# Designing a Minibinder for Ribonuclease H

How does a small helical protein grip a surface that combines clustered carboxylates, a glycine-rich loop bearing a tryptophan, and a largely polar helix? This site on ribonuclease H poses that problem, since any polar group that gives up water needs a partner in return.

Target sequence: MTDNNEIHIYTDGGCWGNPGPGAWAYCILSDGESLEKNGGDAATTNNRMELTAVIEALTEIRRRQWDRRPVAVHTDSQYVKNGITSWIETWSRNGWKTAAKKPVKNQDLWVPLKELRDSLNIRWQWVKGHAGNEHNERCDALVQEAIASIQTEKRQHPG

Starting binder: QPFLGLPRKERDALYNALYRRLFRRWRRRERRRRGGSGLSDAELRARFNAWLFARQERAREAQGRRLSPRERFLVAFQVVKALLRRFEAEERQ

Predicted structure:
Amino acid sequence: MTDNNEIHIYTDGGCWGNPGPGAWAYCILSDGESLEKNGGDAATTNNRMELTAVIEALTEIRRRQWDRRPVAVHTDSQYVKNGITSWIETWSRNGWKTAAKKPVKNQDLWVPLKELRDSLNIRWQWVKGHAGNEHNERCDALVQEAIASIQTEKRQHPG
Amino acid sequence: QPFLGLPRKERDALYNALYRRLFRRWRRRERRRRGGSGLSDAELRARFNAWLFARQERAREAQGRRLSPRERFLVAFQVVKALLRRFEAEERQ
């Protein structure tokens, strides 16, 4: 059951290769409207794009001064979910090091994501696949479009 | 063709699995050619990506028309498959 005041965010990321060209997308549902954005990176990973999608969406929440409203973030990224709900506290206390005393992979994204999470009232919803949900399917389409465009970035394409 | 009906993430996973197999074979060939060069894995991946992406773009251009995002993926996928099959055949000789 959806809270009428609750903002819903759907995110997605993808990458051809890994590392390789990748993209992120979000759909923010607020007040009966849908805000969509995507972006790309010519040399990235799946996990970096999944993190970036969430960061960009939460940054938009802050920019719009919606930070007092409850936010539900829907992601199918186990990496994002496990980091946010389990690993990030240990990393923050130990200076962002793995058990092997090496820097945590993608620390440059985890640190700002933690700051955004801590500044917002977030409920995390792990989504198993994208079947039947139009917003997840829309994010998938936005990611696919951006990856394809990035692979030929030197060419002009109608948008 | 069963993969054409898969959700995007399943198609991407199949592509990435073939990409990794191709990269490993390409890397072995590159190291033999360079005589055991000390290039890092990151440097080798960058070179591999440039090598592969050039071939994928040539294959797309050979289609002779503008391609949809789905079509661009399918051509890229077919190129990776063809290169992997060629390398595997050469290894058996």

All structures and binding effects here are computed, and none has been tested by experiment. Each variant is built on the baseline, the best design so far, and compared with it.

## The target helix and the acidic pocket

Binder Arg72 hydrogen-bonds to target Thr152. Is changing arginine 72 to proline a gain, a loss or neutral for binding?

Prediction: a loss, so the baseline stands. The variant cannot be placed reliably on the target. Proline lacks a backbone NH and may distort the binder's third helix.

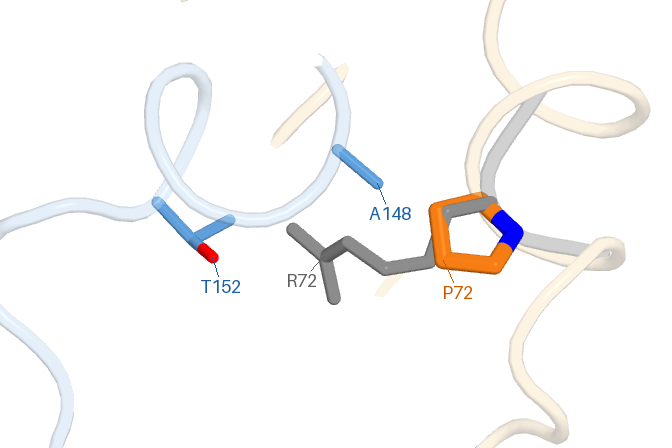
Arginine 72 (gray) to proline (orange), overlaid on the baseline pose, with target Ala148 and Thr152 (blue). Each close-up shows one of several predicted models, with close polar atoms joined by dashes; only those that persist from model to model count as bonds in the text.

Binder Arg8 forms salt bridges with target Asp12 and Asp140 and rests against Val143. Would arginine 8 to glutamate be a gain or a loss?

Prediction: a loss, and Arg8 stays. No dependable pose emerges, but the two aspartates would presumably repel another carboxylate.

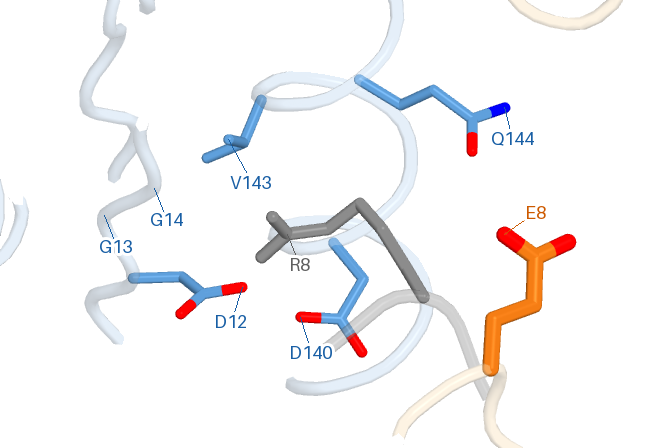
Arginine 8 to glutamate, overlaid on the baseline pose, with target Asp12, Asp140 and Val143.

## Around the tryptophan loop

Binder Asp12 and Arg60 both graze target Trp16, and Arg60 also brushes target Gln151. Does changing aspartate 12 to glutamate and arginine 60 to phenylalanine damage the interface?

Prediction: no, binding likely benefits, and both enter the baseline. Glu12 lies against target Trp16, while Phe60 only skims Gln151. Glutamate's extra reach may help, though the two effects cannot be separated.

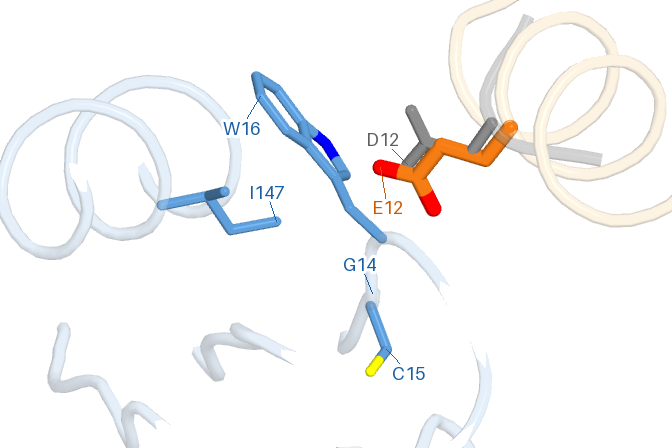
Binder aspartate 12 to glutamate, with target Cys15 and Trp16.

Binder Phe73 also leans on target Trp16. How should we label phenylalanine 73 to glutamine: gain, loss or neutral?

Prediction: about neutral, so Phe73 remains. Glutamine still meets the tryptophan. Binder Glu12 gains contact with target Gly14 while binder Pro69 loses target Gln144, shifts that may offset each other.

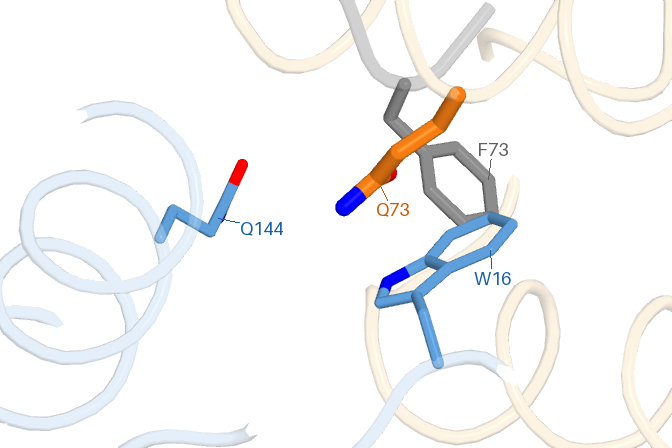
Phenylalanine 73 to glutamine, with target Trp16 and Gln144.

Binder Tyr19 covers target Gly17. Would tyrosine 19 to histidine help or hurt binding?

Prediction: it helps, and His19 is kept. The glycine contact persists, and binder Phe60 settles against target Gln151. A smaller ring may fit this stretch of backbone better.

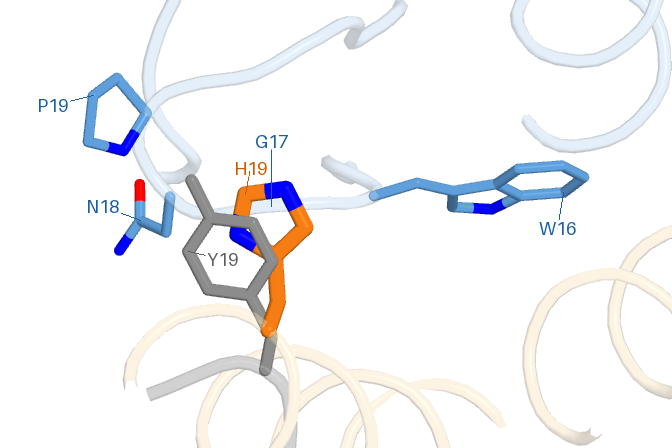
Tyrosine 19 to histidine, with target Trp16 through Pro19.

## The rim and the pocket

Binder Leu14 has no steady target contact, and Glu57 just reaches target Lys154 and Arg155. Do leucine 14 to arginine and glutamate 57 to glutamine harm binding?

Prediction: no, it likely improves, and both carry forward. Arg14 finds no steady partner, Gln57 grazes target Gln151, and binder Phe60 eases away from that residue. These contacts do not explain the gain.

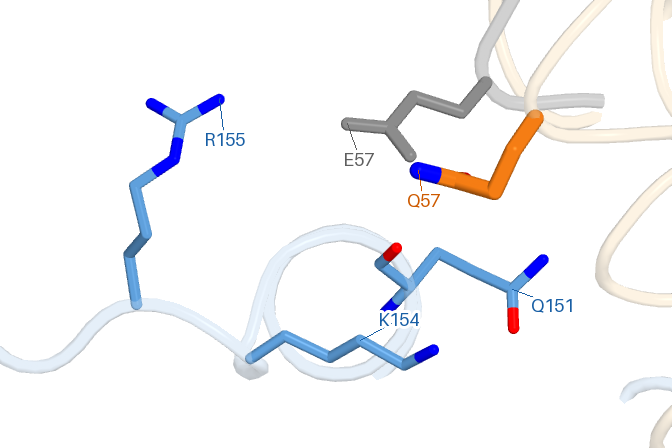
Glutamate 57 to glutamine, with target Gln151, Lys154 and Arg155.

Binder Arg8 bridges target Asp12 and Asp140 and now lies along both Val143 and Gln144. Is arginine 8 to histidine a gain, a loss or neutral?

Prediction: a large loss, so Arg8 stays. Histidine hydrogen-bonds to target Asp12 and His130, but both salt bridges vanish. Shorter and mostly uncharged, it probably cannot satisfy this acidic pocket.

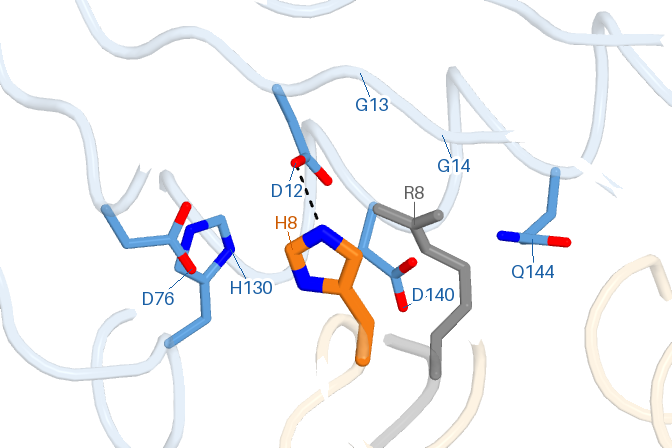
Arginine 8 to histidine, with target Asp12, His130 and Asp140.

Binder Gln57 and Phe60 each touch target Gln151 lightly. Would glutamine 57 to isoleucine with phenylalanine 60 to isoleucine be a gain or a loss?

Prediction: a loss, and neither is kept. Ile57 rests on target Lys154 and Arg155, while Ile60 remains peripheral. Two beta-branched residues may weaken the binder's second helix.

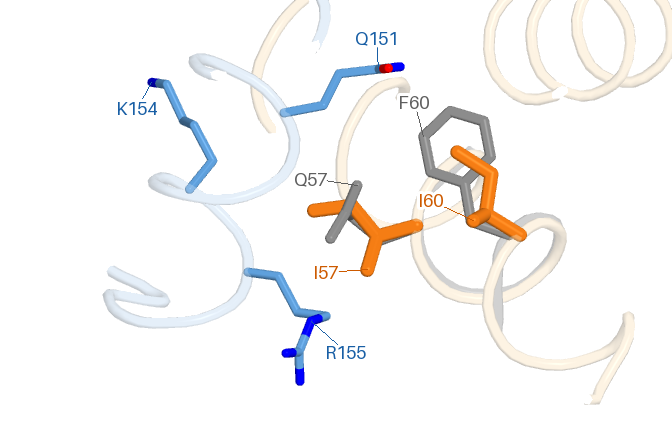
Glutamine 57 and phenylalanine 60 each to isoleucine, with target Gln151, Lys154 and Arg155.

## Between loop and helix

Binder Phe73 sits against target Trp16. Can you tell whether phenylalanine 73 to tyrosine damages the interface?

Prediction: yes, binding likely suffers greatly, so Phe73 stays. The ring still meets Trp16, but binder Arg8 loses target Val143 and Gln144, and binder Lys9 loses its salt bridge to target Asp12. Accommodating the hydroxyl may shift the binder.

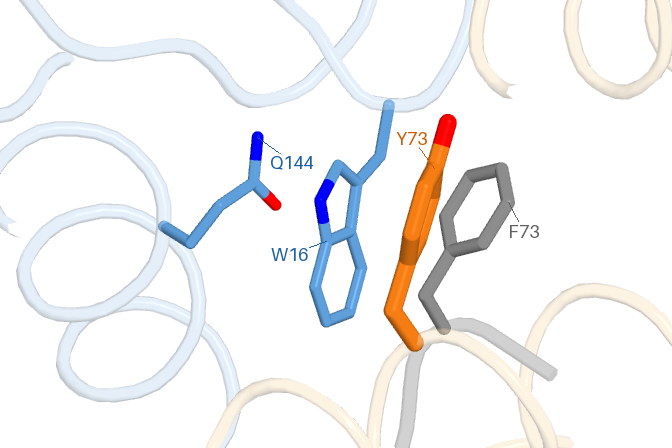
Phenylalanine 73 to tyrosine, with target Trp16 and Gln144.

Binder Glu12 hydrogen-bonds to the backbone of target Cys15 and lies against Trp16, while binder Arg70 grazes target Gln144. What label fits glutamate 12 to threonine with arginine 70 to histidine?

Prediction: a large loss, leaving the baseline unchanged. Thr12 hardly reaches target Cys15, His70 has no steady contact, and binder Arg8 loses its bridge to target Asp12. Threonine may be too short, though either change could contribute.

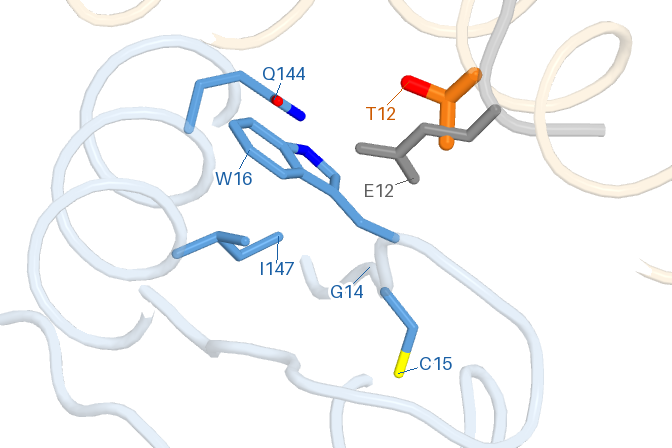
Glutamate 12 to threonine, with target Cys15, Trp16 and Gln144.

Binder Glu12 holds that same backbone, and binder Gln56 brushes target Gln151. Would glutamate 12 to methionine with glutamine 56 to glutamate be a gain or a loss?

Prediction: a large loss, and both are dropped. Met12 spreads across target Gly14, Cys15 and Trp16 without the hydrogen bond, and Glu56 has no lasting contact. Nonpolar contact may be a poor substitute for that bond, but the new charge at 56 could also matter.

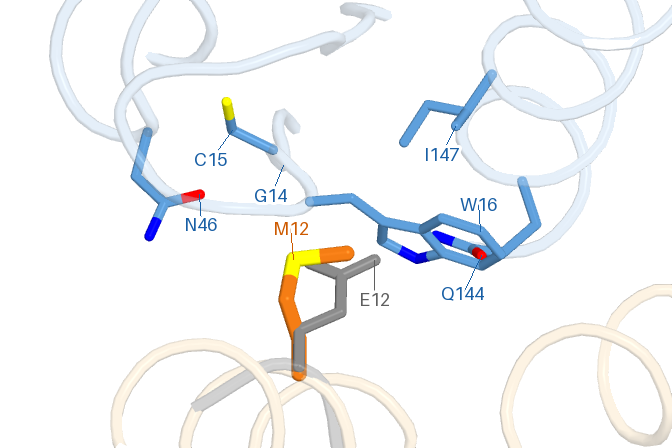
Glutamate 12 to methionine, with target Gly14, Cys15 and Trp16.

Binder Arg45 rests on target Pro19, and binder Pro69 on target Gln144, Glu145 and Ala148. Do arginine 45 to leucine and proline 69 to glutamate damage the interface?

Prediction: yes, likely severely, so the baseline holds. Leu45 keeps target Pro19, but Glu69 retains only Gln144. Lost packing and repulsion from target Glu145 are plausible causes, although leucine's share is unknown.

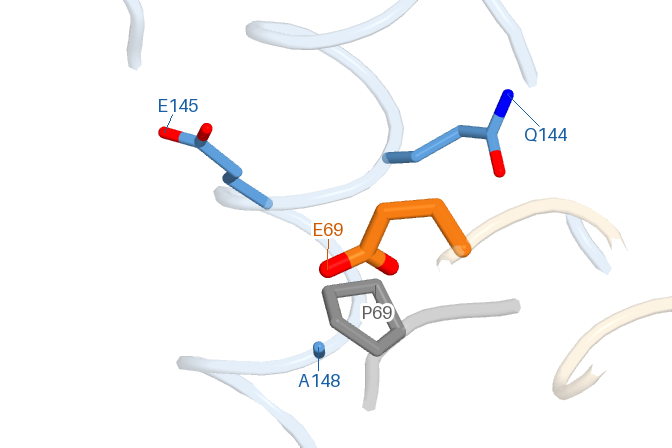
Proline 69 to glutamate, with target Gln144, Glu145 and Ala148.

Binder Glu12 engages target Cys15 and Trp16, and binder His19 covers target Gly17. Is glutamate 12 to glutamine with histidine 19 to serine a gain, a loss or neutral?

Prediction: a large loss, and neither carries forward. Gln12 turns to target Gly14 and hydrogen-bonds to Asn46, while Ser19 scarcely reaches Gly17. Together they probably loosen the hold on the loop.

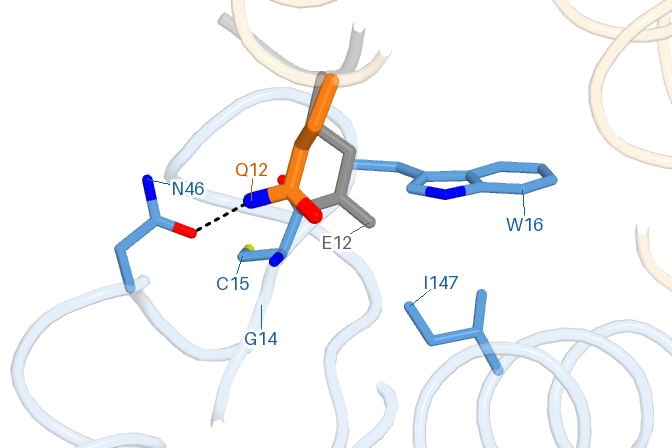
Glutamate 12 to glutamine, with target Gly14, Cys15 and Asn46.

## The loop's proline and the tryptophan's flank

Binder Arg45 lies against target Pro19. Would arginine 45 to glutamine, on its own, be a gain or a loss?

Prediction: a gain, and Gln45 joins the baseline. It preserves the proline contact, and binder Asn49 now hydrogen-bonds to that proline's backbone. The shorter side chain may let the second helix approach more closely.

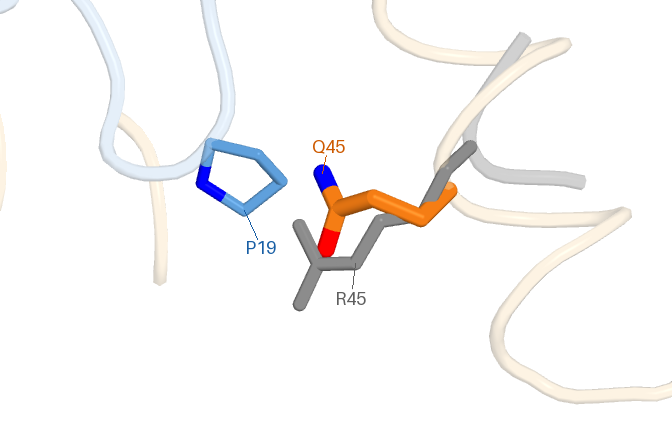
Arginine 45 to glutamine, with target Pro19.

Binder Phe73 still contacts target Trp16. On this baseline, does phenylalanine 73 to glutamine harm the interface?

Prediction: yes, binding likely suffers, and Phe73 is retained. Gln73 meets Trp16, but binder Pro69 loses both target Gln144 and Glu145. This change was neutral earlier, so its cost seems to depend on the surrounding design.

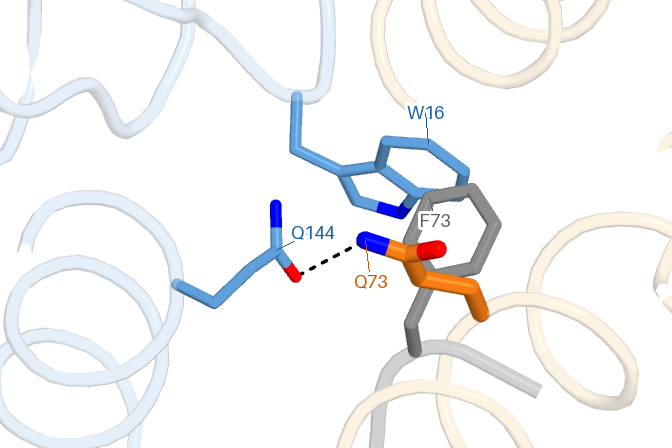
Phenylalanine 73 to glutamine, with target Trp16 and Gln144.

Binder Arg72 now presses against target Trp16, Ala148 and Gln151. How would you label arginine 72 to serine?

Prediction: a gain, and Ser72 is adopted. Serine only brushes target Trp16, Ala148 and Thr152, while binder Phe60 gains contact with Thr152. Removing bulk may let neighbors settle, without the backbone strain expected of proline.

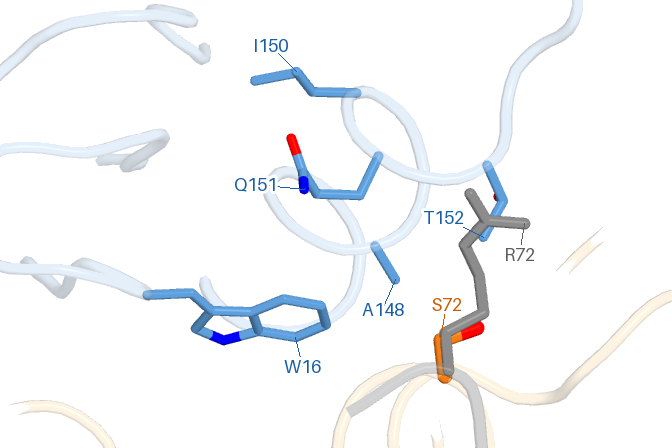
Arginine 72 to serine, with target Trp16, Ala148 and Thr152.

## The whole interface

The Ser72 variant is the best design overall, predicted to bind far better than the start. It also carries Glu12, Arg14, His19, Gln45, Gln57 and Phe60.

Final binder: QPFLGLPRKEREARYNALHRRLFRRWRRRERRRRGGSGLSDAELQARFNAWLFARQQRAFEAQGRRLSPRESFLVAFQVVKALLRRFEAEERQ

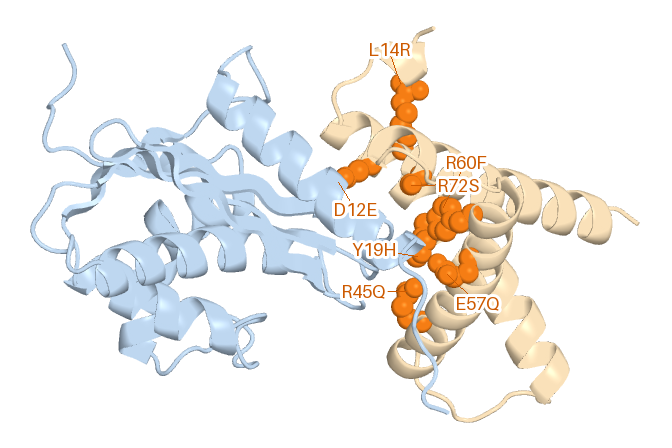
The final complex, with the target pale blue, the binder pale orange and side chains that differ from the start as orange spheres.

What does this target want? The predictions favor long, positive side chains at the acidic pocket: binder Arg8 pairs with target Asp12 and Asp140, and binder Lys9, never varied, with target Asp12, Glu50 and Asp76. Along the target loop, they favor backbone hydrogen bonds from binder Glu12, Asn16 and Asn49, with His19 and Gln45 as polar packing partners. Binder Tyr15, Phe73 and Ala76 surround target Trp16, while binder Phe53, Phe60 and Pro69 offer nonpolar surfaces to the target helix, with a small serine preferred at 72.

In the binder, the predictions disfavor glutamate or histidine at 8, proline at 72 and tyrosine at 73, where glutamine is neutral at best. Replacing Glu12 or Pro69, or placing isoleucines at 57 and 60, also looks costly, though that evidence comes only from paired changes.